The target was canine interleukin-4 (IL-4): HNFNITIKEIIKMLNILTARNDSCMELTVKDVFTAPKNTSDKEIFCRAATVLRQIYTHNCSNRYLRGLYRNLSSMANKTCSMNEIKKSTLKDFLERLKVIMQKKYYRH

The starting binder was a nanobody: EVQLVESGGGLVQPGRSLTLSCAASGFTSRIIEMGWYRQAPGKQRELVAAILGDDTQYADSVKGRFTISRDNAKNSIYLQMNSLRPEDTALYYCAAFSARDARAYWGQGTQVTVSS

Predicted structure:
Amino acid sequence: HNFNITIKEIIKMLNILTARNDSCMELTVKDVFTAPKNTSDKEIFCRAATVLRQIYTHNCSNRYLRGLYRNLSSMANKTCSMNEIKKSTLKDFLERLKVIMQKKYYRH
Amino acid sequence: EVQLVESGGGLVQPGRSLTLSCAASGFTSRIIEMGWYRQAPGKQRELVAAILGDDTQYADSVKGRFTISRDNAKNSIYLQMNSLRPEDTALYYCAAFSARDARAYWGQGTQVTVSS
Repeated sequence: HNFNITIKEIIKMLNILTARNDSCMELTVKDVFTAPKNTSDKEIFCRAATVLRQIYTHNCSNRYLRGLYRNLSSMANKTCSMNEIKKSTLKDFLERLKVIMQKKYYRH
Repeated sequence: EVQLVESGGGLVQPGRSLTLSCAASGFTSRIIEMGWYRQAPGKQRELVAAILGDDTQYADSVKGRFTISRDNAKNSIYLQMNSLRPEDTALYYCAAFSARDARAYWGQGTQVTVSS
């Protein structure tokens, strides 16, 4: 419920996830997160959660990805725009997400 | 120029302790997160411990045995590794996130070998 606490939890999960190079990190996802410029925090969280939903069709879910999804969803709009599509690996997406969350934590 | 320099690695017997140090230099803004990662031959790199602000994070495999600390005056972090086990054998990397540069920086690593 606290923005800073949720951002810290997200970064902690991303620290674990982005350290790995397992086969799930090479999954290709529809990356609606590619251009978060001029986007509200709630929209950013919703777009990131939308990318993560794709992992369930590939049997790559683990407790850290589920925790990441829950934290993002708790801060997200119920629906969000999907007007930008790029293919990325899950690892590339998670690395970009981590940078954005670290910057939000720094600015706050 | 931004640099992260690790030190303190070595060969030790199981059950012994080591302290790793990482000194950060060349940063022009506050470092908001620093941490230790490790990679053993043939294994994936993994998080060991991190400091974000005043909060700490540990991998499950090291909780209760390892302690991360920071000296903000020296832009340095330390990893106290107690009760070392052979599975702790790895190359240990220091990493730091620069908010101004919006990127992570990595050191070259320091080897820890735990063997009888």

Numbering runs sequentially along each chain, without an antibody scheme. The site lay mainly on two IL-4 helices, one bearing Lys8, Ile11, Lys12 and Asn15, the other Lys98, Gln102, Tyr105 and Tyr106. The nanobody met this lysine-rich surface with its three CDR loops and part of its framework. All structures and binding changes here were computed from a model, not measured.

The first design made D55Q and Q57D in CDR2. Asp55 had formed salt bridges with target Lys8 and Lys12, while Gln57 hydrogen-bonded to target Asn15 and the Lys12 backbone. Following these substitutions, IL-4 was predicted to be bound about as well as by the starting nanobody. The pose differed, with Gln55 reaching target Ser61 and Arg66, and Asp57 pairing with Arg66 and Arg70. One basic patch had apparently been traded for another, and the start was kept.

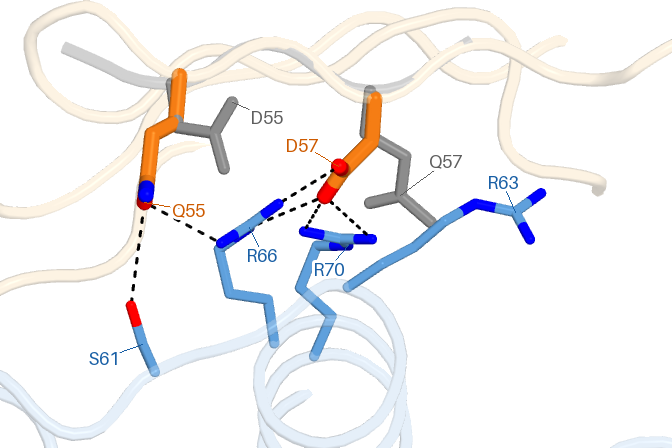
D55Q and Q57D near target Arg66 and Arg70, with the old binder overlaid on the new pose, old side chains gray, new ones orange and target residues blue. These views use one predicted model apiece and draw its polar contacts as dashes; the discussion ignores those that don't recur across predictions.

Next came L52F in CDR2 and F97N in CDR3. Leu52 had rested against target Lys8, Ile11 and Tyr105, and Phe97 against target Gln102. Predicted affinity stood below that of the start. Phe52 kept those neighbors and added target Lys12, but Asn97 hardly reached IL-4, and binder Asp55 lost its bridge to Lys12. The larger ring may have unsettled CDR2.

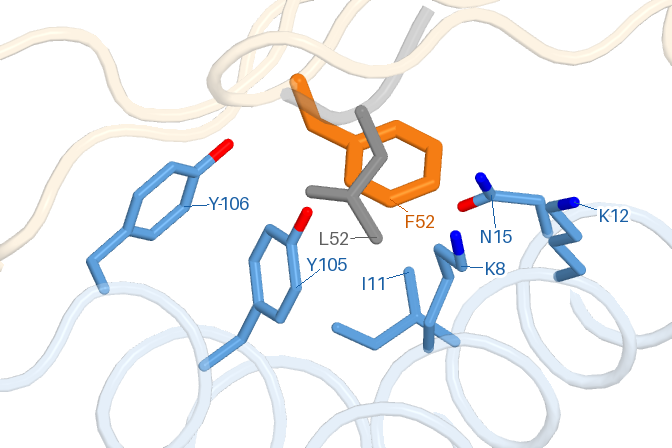
L52F among target Lys8, Ile11, Lys12 and Tyr105.

I32L changed a CDR1 residue lying against target Gln102 and Tyr106, while Q57N shortened the side chain that reached target Lys12 and Asn15. In the model, this binder underperformed the start by a wide margin. It could not be placed reliably, so no contacts explained the drop.

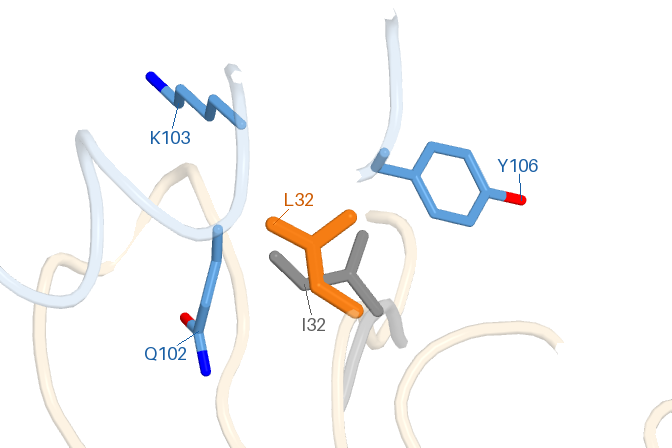
I32L near target Gln102, Lys103 and Tyr106, with the old binder overlaid on the new pose.

In CDR3, F97H and A102E replaced residues touching target Gln102 and Lys103, respectively. The variant was expected to bind worse than the start. His97 lay against target Lys98 and Gln102, and Glu102 formed a salt bridge with target Arg96, while binder Asp60 lost its bridge to target Arg63. Adding a complementary charge was evidently not enough.

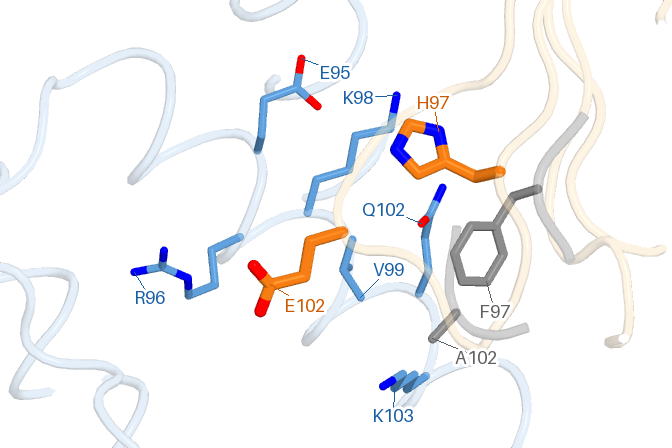
F97H and A102E beside target Arg96, Lys98 and Gln102.

T56Q altered a residue that grazed target Lys12, and F97Y added a hydroxyl to the ring against target Gln102. Following both, predicted binding was about the same as for the start, which stayed in place. Tyr97 hydrogen-bonded to target Lys98, and Gln56 remained peripheral. The new bond may only have repaid the cost of displacing water.

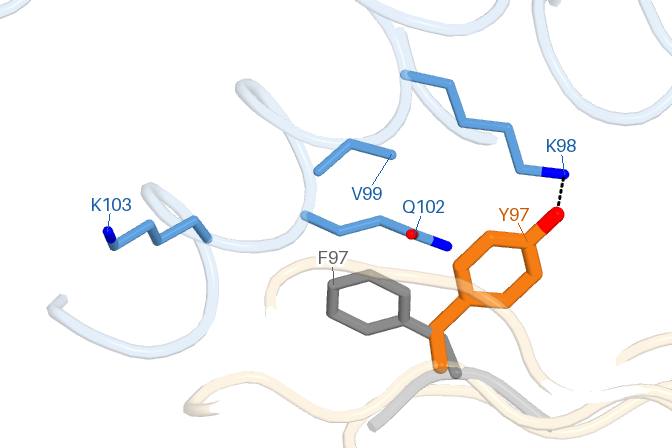
F97Y beside target Lys98, Val99 and Gln102.

T56K changed that peripheral threonine again, and Q57L removed the amide bonded to target Asn15 and the Lys12 backbone. Computed affinity stood above that of the start. In a shifted pose, Leu57 lay against target Lys8 and Lys12, Lys56 only brushed Lys8, and binder Glu33 gained a salt bridge to target Lys98. Lysine has a long hydrocarbon stem, which plausibly suited leucine, although neither substitution was tested alone. Both were carried forward in the best design so far.

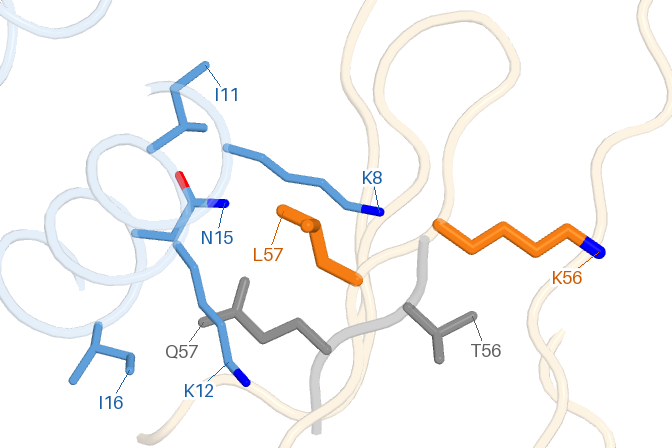
T56K and Q57L near target Lys8, Ile11, Lys12 and Asn15.

On that background came I32L and E33V. Ile32 had touched target Tyr106, while Glu33 hydrogen-bonded to target Asn15 and Gln102 and paired with Lys98. This binder was predicted to underperform the best design so far severely, and no dependable pose emerged. Valine could replace none of the polar links to the two helices, making it the likelier cause.

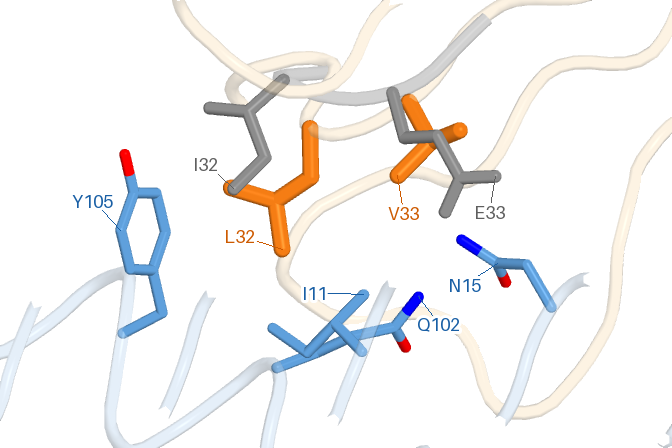
I32L and E33V near target Asn15 and Gln102, with the old binder overlaid on the new pose.

E33D shortened the same glutamate, alongside L52W and G53L. Leu52 had nestled among target Ile11, Gln102, Tyr105 and Tyr106, and the binder backbone at 52 and 53 hydrogen-bonded to Tyr106. The variant was expected to bind far worse than the best design so far. Its placement was uncertain, but a shorter acid and a bulkier loop could each have spoiled the fit.

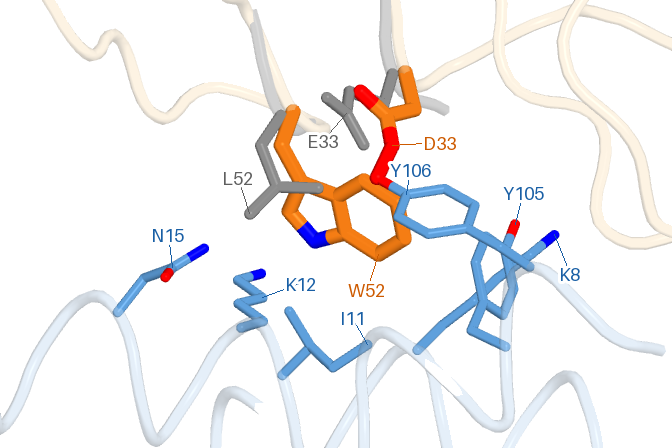
E33D and L52W near target Ile11, Asn15 and Tyr106, with the old binder overlaid on the new pose.

I32Q and F97I replaced the isoleucine against target Tyr106 and the ring against target Lys98, Val99 and Gln102. Following these substitutions, IL-4 was predicted to be bound far more weakly than by the best design so far. The model settled on no clear arrangement, so disrupted packing along that helix was only a guess.

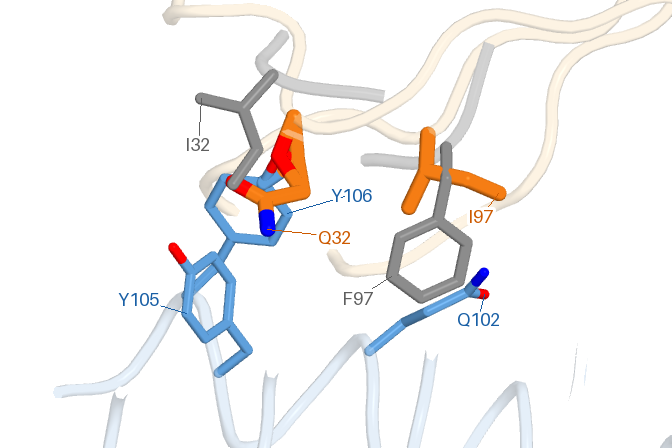
I32Q and F97I near target Gln102, Tyr105 and Tyr106, with the old binder overlaid on the new pose.

A102R and A104Y enlarged two CDR3 alanines that skimmed target Glu95, with Ala102 also near target Val99. Modelled affinity stood far below that of the best design so far. Arg102 touched Val99 but approached the positive target Arg96, while Tyr104 hydrogen-bonded to target Asn15 and Lys98. Framework Gln44 lost hold of target Arg20 and Asn21, suggesting that the added bulk had levered that edge away.

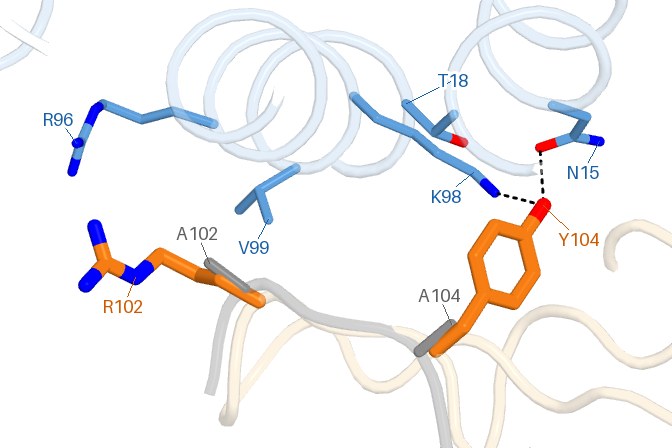
A102R and A104Y with target Asn15, Arg96, Lys98 and Val99.

I32M and L57W exchanged the side chain on target Tyr106 and the one on target Lys8 and Lys12. This binder was predicted to outbind the best design so far slightly, and it took over that role. Met32 still touched Tyr106. Trp57 spread across target Lys8, Ile11 and Lys12 and hydrogen-bonded to the Lys8 backbone, while binder Leu52 left Ile11. The broad ring may have helped, though its effect could not be separated from the methionine's.

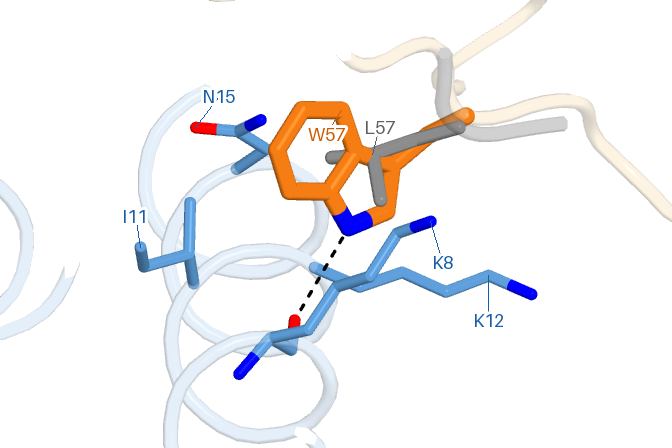
L57W beside target Lys8, Ile11 and Lys12.

W57F then trimmed that ring, and A104N replaced the alanine skimming target Glu95. The variant was expected to bind about as well as the best design so far, and was not kept. The pose shifted, leaving Phe57 on target Lys12 alone, while Asn104 hydrogen-bonded to target Gln102 and binder Glu33 to target Tyr106. New polar contacts may have offset the lost packing.

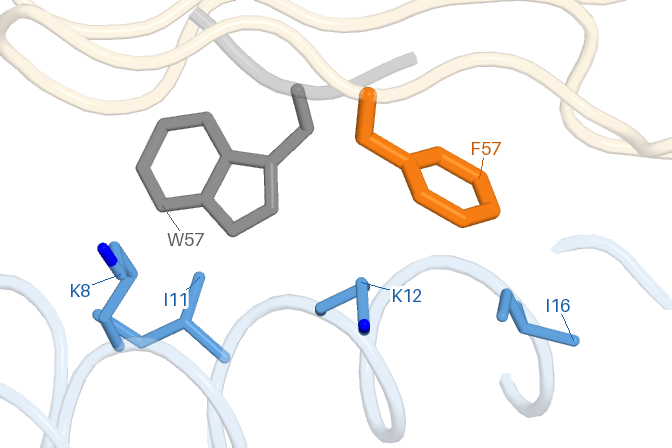
W57F near target Lys8, Ile11, Lys12 and Ile16.

A50M, R103N and A104R changed lightly engaged residues: Ala50 brushed target Asn15, and the other two brushed target Glu95. Following these substitutions, predicted binding was weaker than for the best design so far. Met50 met target Ile11 and Asn15, and Asn103 found no lasting partner. Arg104 hydrogen-bonded to target Asn15 and Thr18 but sat near Lys98. That repulsion, with binder Trp57 losing part of its grip, may have outweighed the gains.

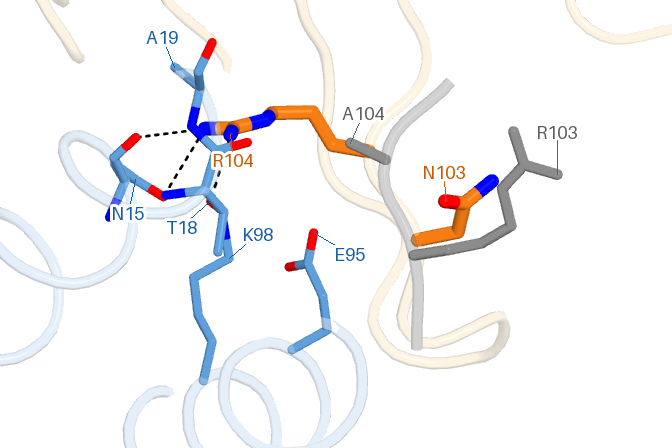
R103N and A104R with target Asn15, Thr18, Glu95 and Lys98.

L52W and A99Y put large aromatics where Leu52 had touched target Gln102 and Tyr106 and Ala99 had touched target Val99. Computed affinity stood far below that of the best design so far. As in the earlier Trp52 design, there was no trustworthy pose, which hinted at crowding without proving it.

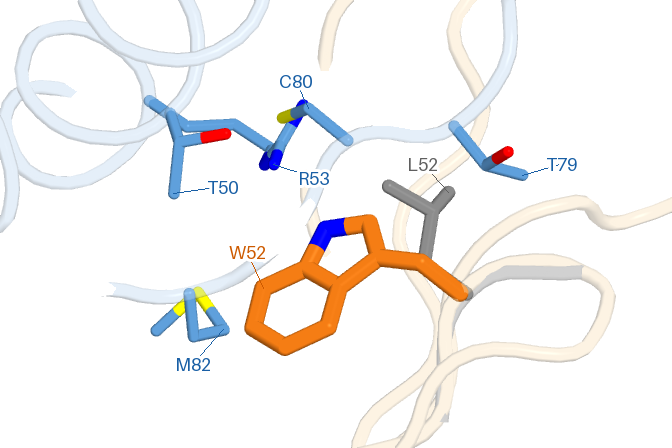
L52W near target Thr50, Arg53 and Met82, with the old binder overlaid on the new pose.

L52F and F97N returned, now with K56T. Leu52 had contacted target Gln102 and Tyr106, Lys56 grazed target Lys8, and Phe97 covered target Lys98, Val99 and Gln102. In the model, this binder underperformed the best design so far. Phe52 added target Ile11 and Tyr105, Asn97 hydrogen-bonded to Gln102, and Thr56 stayed marginal. Binder Trp57 came off Lys8, so the ring at 52 may again have disturbed its CDR2 neighbors.

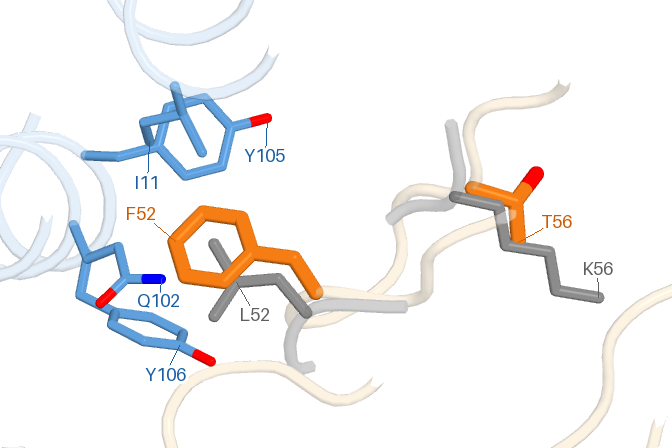
L52F and K56T with target Ile11, Gln102, Tyr105 and Tyr106.

Another design combined M32L, F97N and A102R. Met32 had rested on target Tyr106 and Phe97 on target Lys98, Val99 and Gln102, while Ala102 scarcely reached target Glu95, Arg96 and Val99. The variant was expected to bind slightly better than the best design so far, and all three substitutions were kept. Leu32 lay against target Gln102 and Tyr106, bonding to the latter through its own backbone, and Asn97 hydrogen-bonded to Gln102. These contacts perhaps outweighed placing Arg102 near target Arg96. Each new residue had appeared in a design predicted to be weaker, a reminder that a combination says little about any one member.

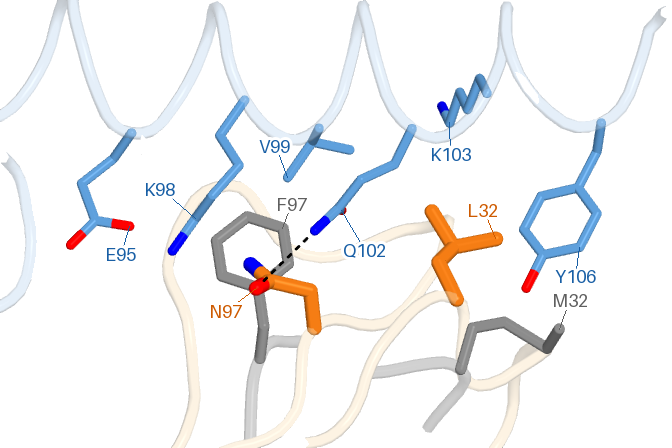
M32L and F97N beside target Lys98, Gln102 and Tyr106.

L52V, A99Y and R103Y followed. Leu52 had sat among target Ile11, Gln102, Tyr105 and Tyr106, and the Ala99 backbone bonded to target Lys103. Binder Arg103 paired with target Asp92 and touched Glu95, close to Lys91. Following these substitutions, IL-4 was predicted to be bound less well than by the best design so far. Tyr99 added a hydrogen bond to target Arg107, but Val52 reached only Ile11 and Tyr105, and Tyr103 offered Asp92 a hydrogen bond in place of a salt bridge. Either loss could have mattered.

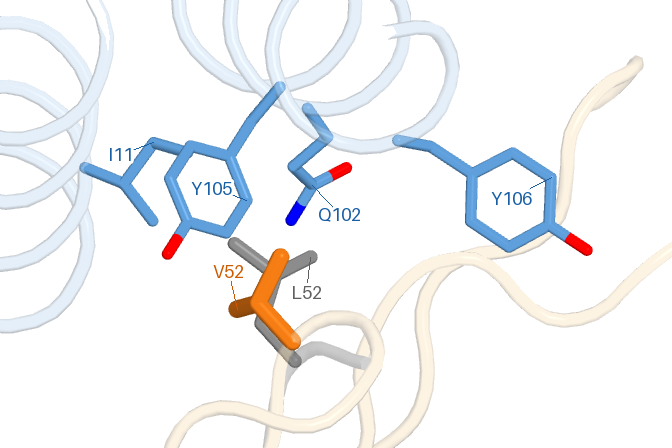
L52V among target Ile11, Gln102, Tyr105 and Tyr106.

The best design overall carried I32L, T56K, Q57W, F97N and A102R relative to the start. It was predicted to bind far better than the starting nanobody, with a confidently modelled interface.

Its sequence was: EVQLVESGGGLVQPGRSLTLSCAASGFTSRILEMGWYRQAPGKQRELVAAILGDDKWYADSVKGRFTISRDNAKNSIYLQMNSLRPEDTALYYCAANSARDRRAYWGQGTQVTVSS

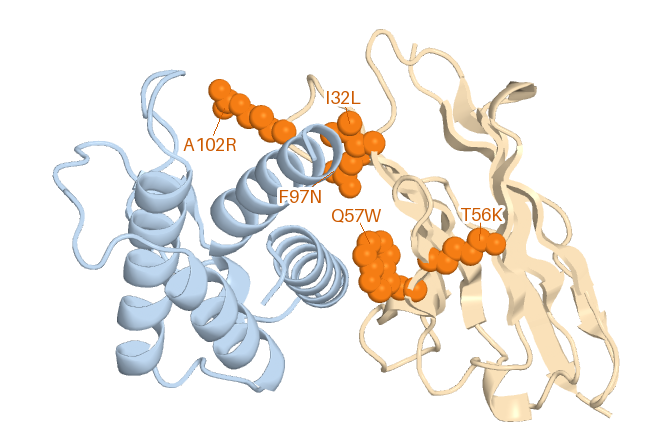
The whole final complex, with IL-4 pale blue, the nanobody pale orange and side chains differing from the start as orange spheres.

The predictions favored a binder that spanned both helices. Its Glu33 linked target Asn15 and Gln102, and its Leu52 fitted between target Ile11, Tyr105 and Tyr106. Every design replacing either fared worse, though always alongside other substitutions. Binder position 57 suited a hydrophobic side chain against target Lys8 and Lys12, with binder Asp55 supplying a countercharge. Position 32 suited a nonpolar side chain on target Tyr106, while 97 could meet target Gln102 with an aromatic ring or, in suitable company, asparagine.

The predictions argued against resizing binder Leu52, shortening or neutralizing Glu33, and putting bulky residues at 104. They gave little reward for extra hydrogen bonds or salt bridges as such, and favored nonpolar packing around a preserved polar link between the helices.